Minibinder designs against a UrcA family protein from Hoeflea

Target sequence: MKKLIAATALATLFATSAFAEGVQEYNRTAMETMAEGDTAVVDIMMDAEGNDREDADFQARWDAATPEQQAKLRDTCARGIEEKVEFSETGAARCKIVTEN

Starting binder sequence: GLEELKKRQKKLKERLDKAIEKDDVEDVVDIAEEYQILMQGYQKYKRLKRQGKLSKEESYEVVHAVNLLIRTYKKIKKYEEEVAASN

The predicted pose of the binder on its target:
């Protein structure tokens, strides 16, 4: 009985948006730091809350980026990998693509 | 300060590891609630960073603290999924 009550409380905590939203905001903050504050470069991959762009949106933003912005995103990704940033699954895949592994 | 947040995260992670090992679901709930408080504390440093009040070194320390928070979140979530599967 006590375990069931505690397990229910734990599940309730995960249902709150604050618990999950914190992780997304942490990812955004880490990438902004890797980009040395260049939020326009980070915006190619994710929105201001840290939600990953959908694939079509990412591709459009990448294609519209200047060669300089593309180079900065590659550098940002390489630095994030070096610093062992905890990427989302989508972010990790995109950083691998832009750094051309 | 940031040092105090980092110390609380480290202690919380150590406590979490022990609670999971003991299958102490009640303690994991208490830990998750304290984790939410740490998340709120982190918002202060996010604001300071945007105001330009963190050095480059402090900004990287924040990134490393954030990585630990994400790993802690993932560990609690994995435990919750295991408990849910066990009823």
């Amino acid at each position: 009985m006590k375990k069931l009550i505690a397990a229910t409380a734990l599940a309730t905590l995960f249902a709150t948006s604050a618990f999950a939203e914190g992780v997304q905001e942490y990812n955004r903050t880490a990438m902004e730091t890797m980009a040395e504050g260049d939020t326009a470069v980070v915006d190619i991959m994710m929105d201001a809350e840290g939600n990953d762009r959908e694939d079509a949106d990412f591709q459009a933003r990448w294609d519209a980026a200047t060669p300089e912005q593309q180079a900065k995103l590659r550098d940002t990704c390489a630095r994030g990998i070096e610093e062992k940033v905890e990427f989302s699954e989508t972010g990790a895949a995109r950083c691998k693509i832009v750094t051309e592994n | 300060g940031l040092e105090e947040l980092k110390k609380r995260q480290k202690k919380l992670k150590e406590r979490l590891d022990k609670a999971i090992e003991k299958d102490d679901v009640e303690d994991v709930v208490d830990i998750a609630e304290e984790y939410q408080i740490l998340m709120q504390g982190y918002q202060k440093y996010k604001r300071l960073k945007r105001q330009g009040k963190l050095s480059k070194e402090e900004s990287y320390e924040v990134v490393h603290a954030v990585n630990l928070l994400i790993r802690t979140y993932k560990k609690i979530k994995k435990y919750e999924e295991e408990v849910a599967a066990s009823n």

All structures and changes in binding described here were computed, and none was measured experimentally.

Design 1. Histidine in place of the binder's Asn67 and valine in place of its Ile76, both in helix 3, were predicted to be harmful. Asn67 had hydrogen-bonded to the backbone of target Lys84 and Glu86, and Ile76 had rested against target Phe14. The variant could not be placed reliably, so the cause remained open. The starting sequence stayed as the working design.

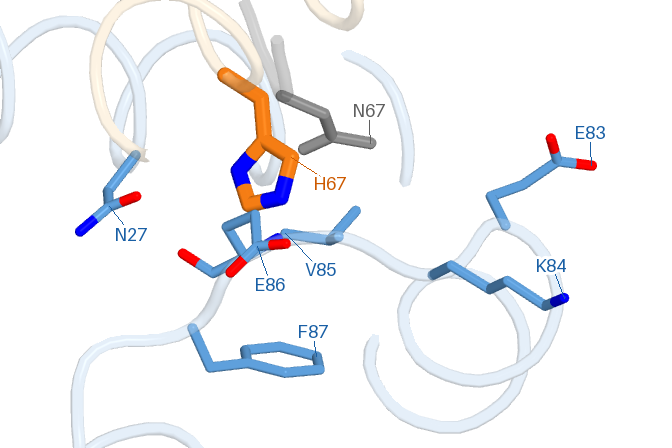
Histidine in place of Asn67, overlaid on the earlier pose near target Lys84 and Glu86, with the old side chain gray, the new one orange and target residues blue. Each close-up shows one of several predicted models, with close polar atoms joined by dashes; the text counts only contacts that most of the models share.

Design 2. Arginine in place of Gln43 and leucine in place of Lys46, both in helix 2, gave a large predicted gain. Gln43 had only grazed target Glu25, whereas the long, positive arginine formed salt bridges with target Glu21 and Glu25. Leu46 gave up the lysine's bridge to Glu25 but lay against target Glu25, Tyr26 and Thr29, while binder Arg47 picked up a bridge to Glu25. Charge pairing and nonpolar packing may both have contributed. This became the working design.

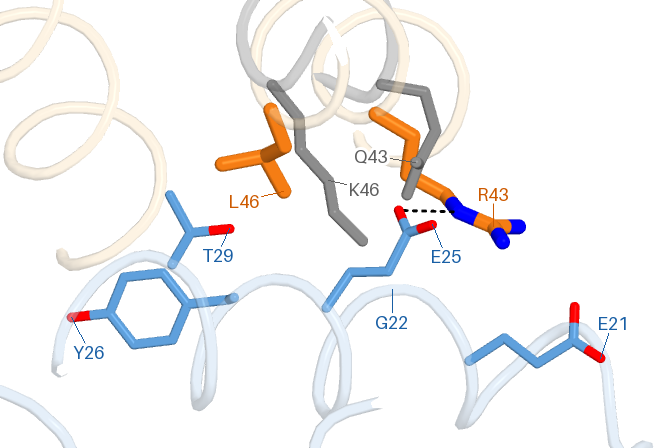
Arginine in place of Gln43 and leucine in place of Lys46, with target Glu21, Glu25, Tyr26 and Thr29.

Design 3. With glutamate in place of both Asp23 and Arg43, the binder was predicted to bind far worse. Its loop residue 23 kept a salt bridge to target Lys3. Glu43, however, lost both of the arginine's bridges and set a negative charge beside target Glu21, making it the likelier cause. Neither mutation was kept.

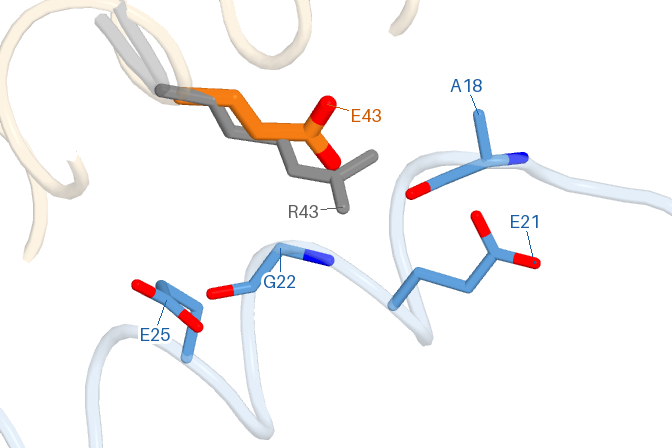
Glutamate in place of Arg43, with target Glu21, Gly22 and Glu25.

Design 4. Leucine in place of Ala32 and glutamate in place of Arg43 brought a large predicted loss and were dropped. Ala32, in helix 2, had touched target Phe19. No dependable complex emerged, so crowding by the leucine and repulsion from target Glu21 and Glu25 were only possibilities.

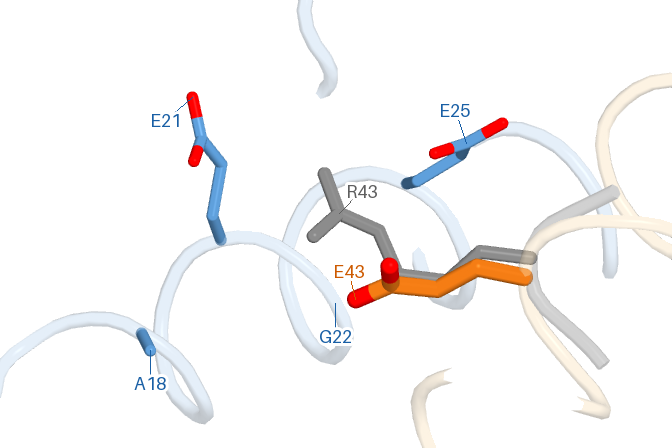
Glutamate in place of Arg43, shown with target Ala18, Glu21 and Glu25.

Design 5. Glycine in place of Arg43, with proline in place of Ile76, was predicted to be very harmful. Glycine, having no side chain, lost the salt bridges, and the binder shifted so that Pro76 met target Leu10 and Ala11 instead of Phe14. Both residues also tend to destabilize helices, which may have added to the cost. The working design stood.

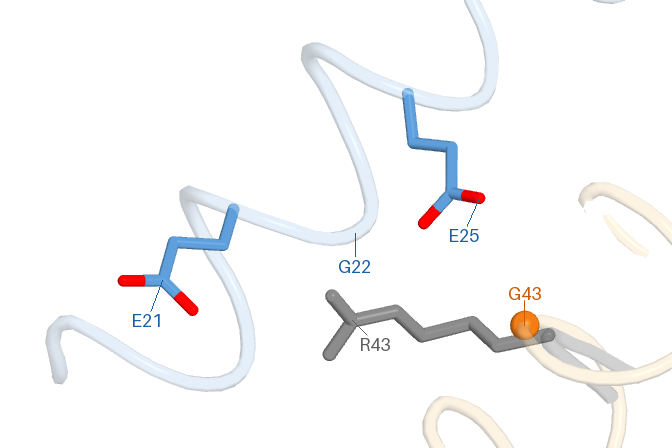
Glycine in place of Arg43, with target Glu21, Gly22 and Glu25.

Design 6. A design with tyrosine in place of both Gln36 and Arg43 was predicted to bind worse and was set aside. Tyr36, in helix 2, retained contact with target Phe19 and added Ala18. Tyr43 hydrogen-bonded to the backbone of target Gly22, but the salt bridges from binder positions 43 and 47 disappeared. The new contacts, including a bridge from binder Arg50 to target Glu25, apparently did not compensate.

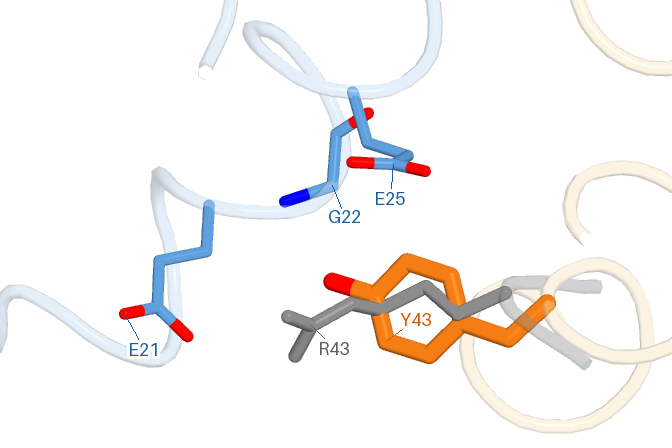
Tyrosine in place of Arg43, with target Glu21, Gly22 and Glu25.

Design 7. Glutamine in place of Glu26 and lysine in place of Val66 produced a large predicted loss. Binder Glu26, in helix 2, had touched target Ala6, and binder Val66, in helix 3, had sat against target Tyr26. A charged side chain may have suited that aromatic contact poorly, but the variant's placement was too uncertain to tell. Both were discarded.

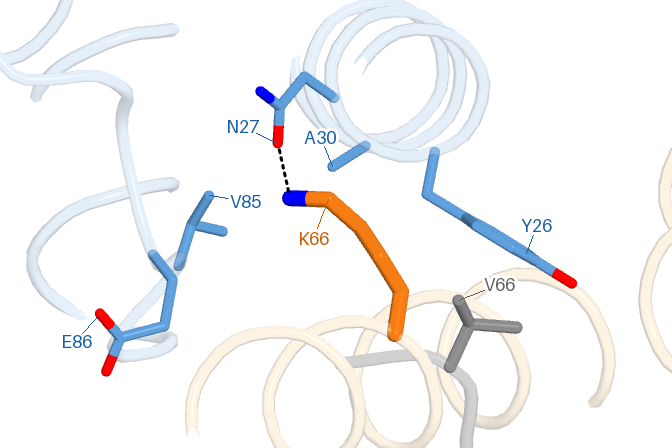
Lysine in place of Val66, with target Tyr26, Ala30 and Val85.

Design 8. Glutamate in place of Lys74 and aspartate in place of Glu80, both in helix 3, were predicted to be helpful. Position 74 lost all steady contact, including a salt bridge to target Glu86, and the shorter Asp80 still touched target Leu10 and Phe14 but no longer Ala11. These local changes did not explain the gain. Elsewhere, contacts rearranged, with binder Glu33 and Gln36 engaging target Leu13. Both mutations entered the working design.

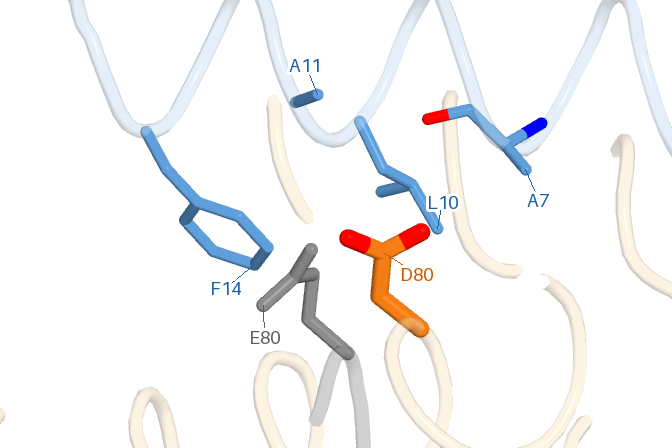
Aspartate in place of Glu80, with target Leu10, Ala11 and Phe14.

Design 9. With tryptophan in place of Arg50 and isoleucine in place of Lys77, predicted binding was far worse. Arg50, in helix 2, had formed a salt bridge with target Glu32 and a hydrogen bond to the backbone of target Ala48, despite lying near the target's positive Arg28. Lys77, in helix 3, had leaned on target Phe14. Tryptophan could not supply that bridge, though without a reliable structure neither mutation could be singled out. Neither was retained.

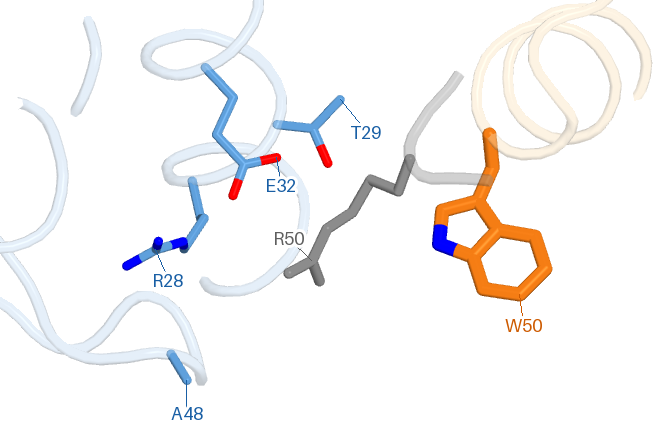
Tryptophan in place of Arg50, with target Arg28, Glu32 and Ala48.

Design 10. Threonine in place of Gln36, together with glutamate in place of Arg43, was predicted to be very harmful and was dropped. Gln36 had hydrogen-bonded to target Thr16 and the backbone of target Leu13, which a shorter threonine might not reach. Position 43 again lost the positive charge that had paired with the target's glutamates. No trustworthy pose was available to check either explanation.

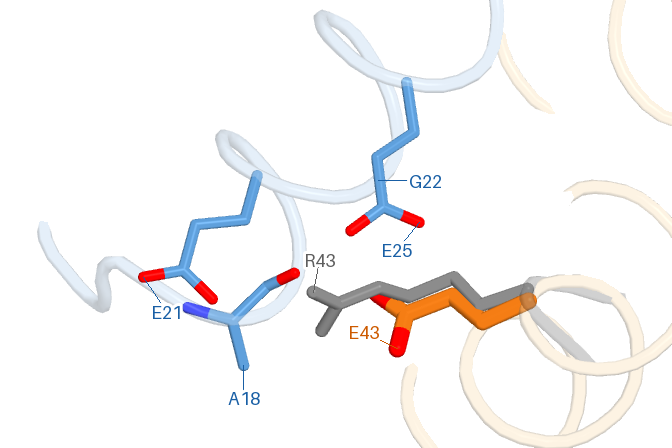
Glutamate in place of Arg43, overlaid on the earlier pose with target Glu21 and Glu25.

Design 11. Isoleucine in place of His64 and arginine in place of Asn67 led to a large predicted loss. Ile64, in helix 3, lost the histidine's hydrogen bond to target Glu83. Arg67 touched target Tyr26 and Glu86 but lacked the asparagine's hydrogen bonds to Tyr26 and the backbone of Lys84 and Glu86. This patch seemed to favor well-placed hydrogen bonds over added positive charge. The working design was unchanged.

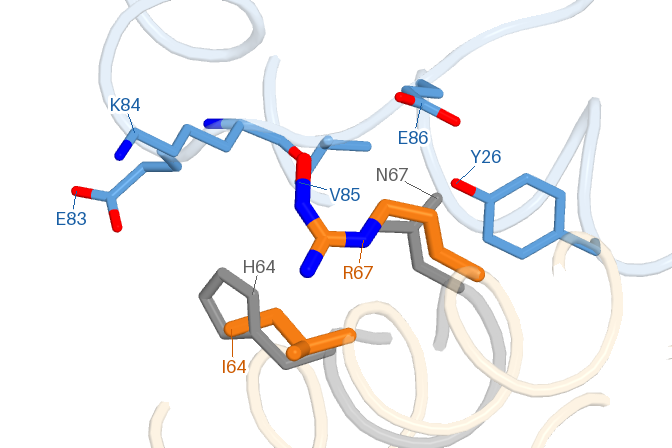
Isoleucine in place of His64 and arginine in place of Asn67, with target Tyr26, Glu83, Lys84 and Glu86.

Design 12. A binder with alanine in place of Arg47 and histidine in place of Arg50 was predicted to bind far worse and was not kept. These helix 2 arginines had paired with target Glu25 and Glu32, respectively. Alanine is uncharged and histidine mostly so, making lost salt bridges a plausible cause, although the complex could not be modelled with confidence.

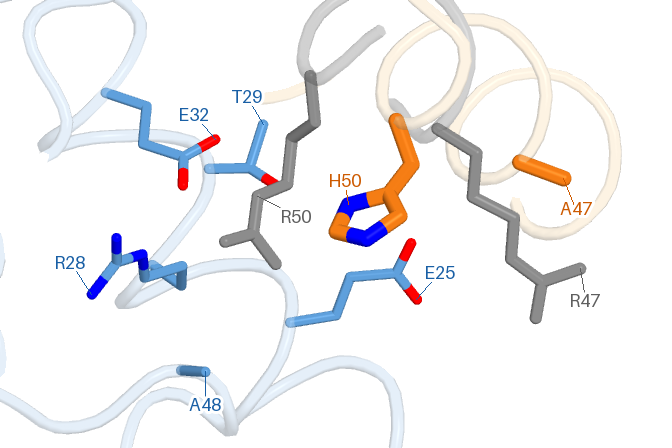
Alanine in place of Arg47 and histidine in place of Arg50, with target Glu25, Arg28 and Glu32.

Design 13. Glutamate in place of Val66 and leucine in place of Ile76 were predicted to be very harmful. Leu76 kept the contact with target Phe14, and Glu66 stayed against target Tyr26 while adding a hydrogen bond to target Thr29. Yet the binder shifted, and its Gln36 and Gln40 lost hydrogen bonds to the target backbone. As in design 7, a charge at position 66 may have fitted poorly. Both were left behind.

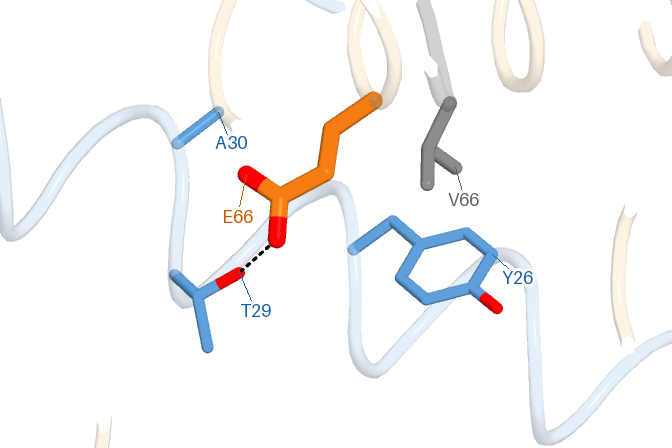
Glutamate in place of Val66, with target Tyr26, Thr29 and Ala30.

Design 14. Valine in place of Lys49 and leucine in place of Asp80 yielded a predicted gain. Val49, in helix 2, kept contact with target Thr29 but not Thr33. Leu80 reached target Ala6 as well as Leu10 and Phe14, a nonpolar patch that probably suited leucine better than aspartate. Binder Asp23 also switched its salt bridge from target Lys3 to Lys2. The separate contributions were unknown, and both mutations joined the working design.

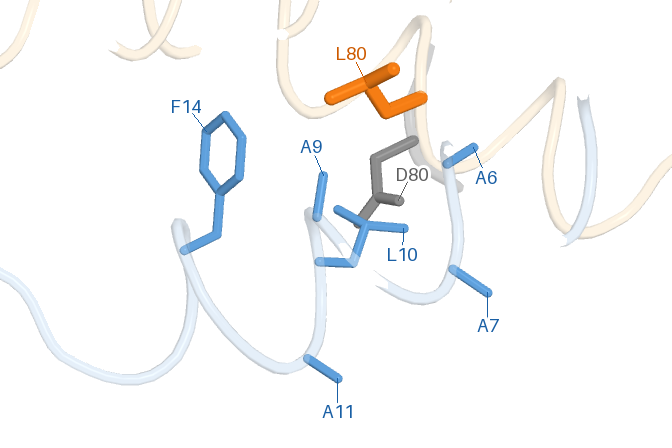
Leucine in place of Asp80, with target Ala6, Leu10 and Phe14.

Design 15. With phenylalanine in place of Leu46 and tyrosine in place of Arg50, the predicted loss was large. Phe46 touched the same target residues as the leucine. Tyr50 merely rested against target Glu32, without the salt bridge or the hydrogen bond to target Ala48, and binder Asn67 lost its hold on target Tyr26. Designs 9 and 12 had also pointed toward Arg50, though the bulk of Phe46 could have mattered. The pair was rejected.

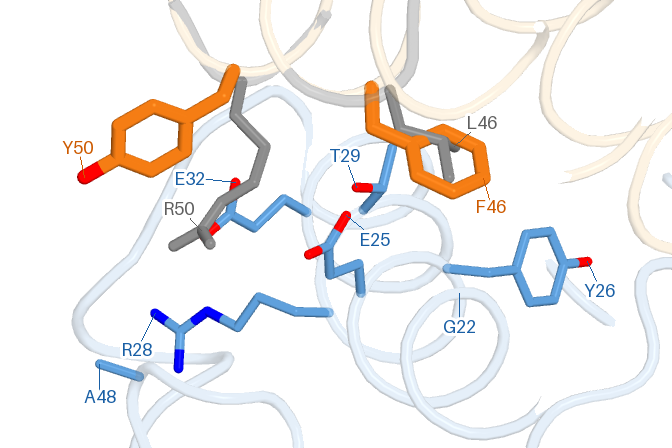
Phenylalanine in place of Leu46 and tyrosine in place of Arg50, with target Tyr26, Thr29 and Glu32.

Design 16. Phenylalanine in place of Tyr73 and lysine in place of Leu80 were predicted to be harmful. The ring at position 73, in helix 3, still met target Phe14 and Phe19. Lys80 traded target Ala6 for Ala11 and returned a charge to the surface formed by target Leu10 and Phe14, perhaps the costlier change. Neither was carried forward.

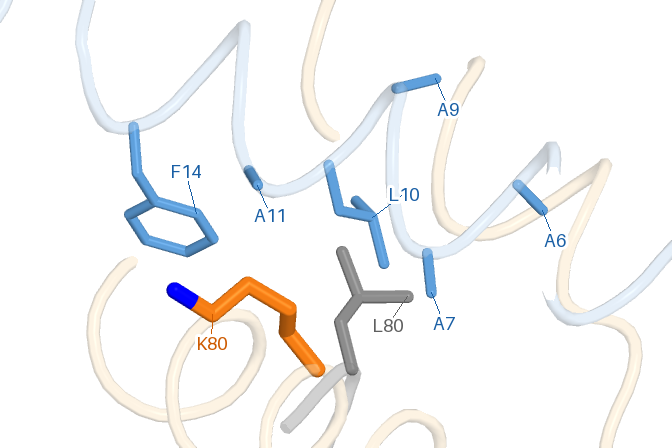
Lysine in place of Leu80, with target Ala6, Leu10, Ala11 and Phe14.

Design 17. With glutamate in place of Arg43 and aspartate in place of Lys56, the design was predicted to bind far worse. Lys56, in helix 3, had only brushed target Glu36, and the aspartate made no lasting contact. Glu43 touched just target Gly22, so the missing bridges to target Glu21 and Glu25 were the more probable cause. The working design stayed as it was.

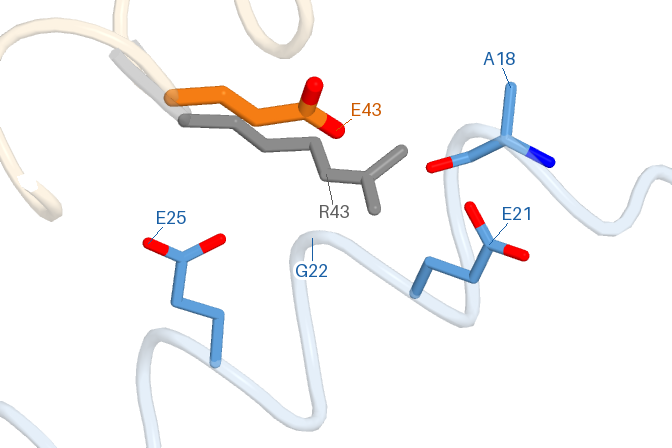
Glutamate in place of Arg43, alongside target Glu21, Gly22 and Glu25.

Design 18. Proline in place of Asp23 and aspartate in place of Arg43 resulted in a predicted loss and were dropped. Pro23 gave up a salt bridge and a backbone hydrogen bond to target Lys2, while Asp43 lost both of the arginine's bridges and scarcely reached target Gly22. The contacts did not explain why this loss was smaller than those of the designs carrying Glu43.

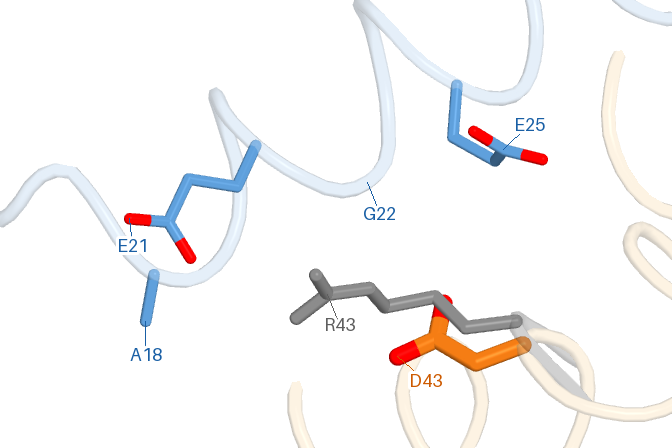
Aspartate in place of Arg43, with target Glu21, Gly22 and Glu25.

Design 19. Aspartate in place of Leu46, with alanine in place of Tyr73, was predicted to be harmful. Asp46 gained a hydrogen bond to target Thr29 but brought a negative charge close to target Glu25. The small Ala73 touched target Phe19 but no longer Phe14. Repulsion, reduced packing or both could have been responsible, and neither mutation was kept.

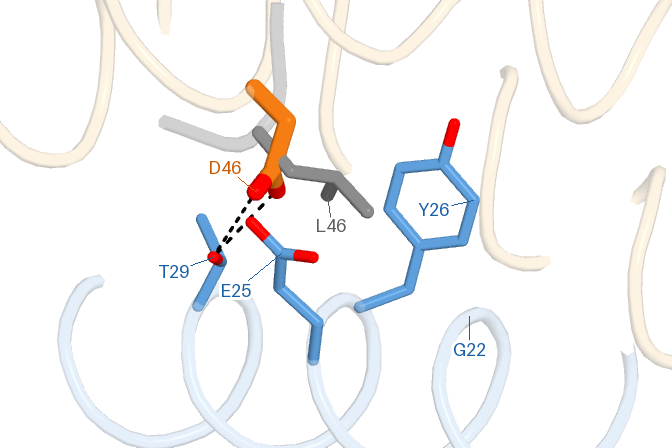
Aspartate in place of Leu46, with target Glu25, Tyr26 and Thr29.

Design 14 was the best overall, with a confidently modelled interface, and was predicted to bind far better than the start. It carried arginine in place of Gln43, leucine in place of Lys46, valine in place of Lys49, glutamate in place of Lys74 and leucine in place of Glu80.

Final binder sequence: GLEELKKRQKKLKERLDKAIEKDDVEDVVDIAEEYQILMQGYRKYLRLVRQGKLSKEESYEVVHAVNLLIRTYEKIKKYLEEVAASN

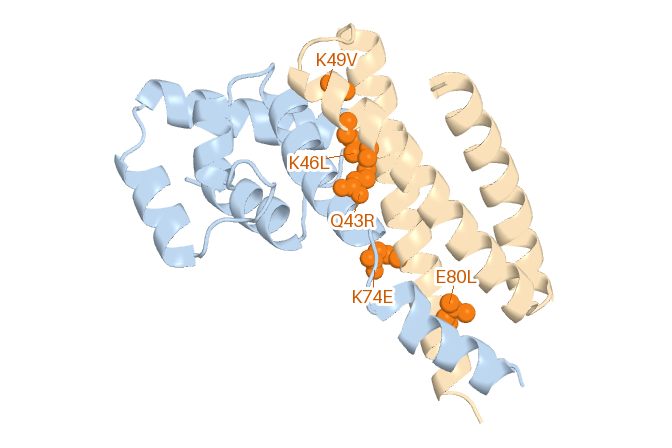
The whole final complex, with the target pale blue, the binder pale orange and the side chains that differ from the start as orange spheres.

Because mutations came in pairs, preferences at single positions were inferences. Along binder helix 2, the predictions favored arginines at positions 43, 47 and 50, facing target Glu21, Glu25 and Glu32. Every design that replaced one was predicted to bind worse, with the most evidence at position 43. They also favored moderately sized nonpolar side chains around target Tyr26 and Thr29, as supplied by binder Leu46, Val49 and Val66.

Along helix 3, the predictions favored hydrogen bonds from binder His64 and Asn67 to the target's stretch from Glu83 to Glu86. The target's hydrophobic Leu10, Phe14 and Phe19 were best covered by an aromatic ring at binder position 73, isoleucine at 76 and leucine at 80, while an acidic residue at binder position 23 could pair with target Lys2 or Lys3. The changes to avoid, on these predictions, were acidic residues at binder positions 43 and 46, a charge at 66 or 80, glycine or proline within the contacting helices, and aromatic rings in place of the salt-bridging arginines.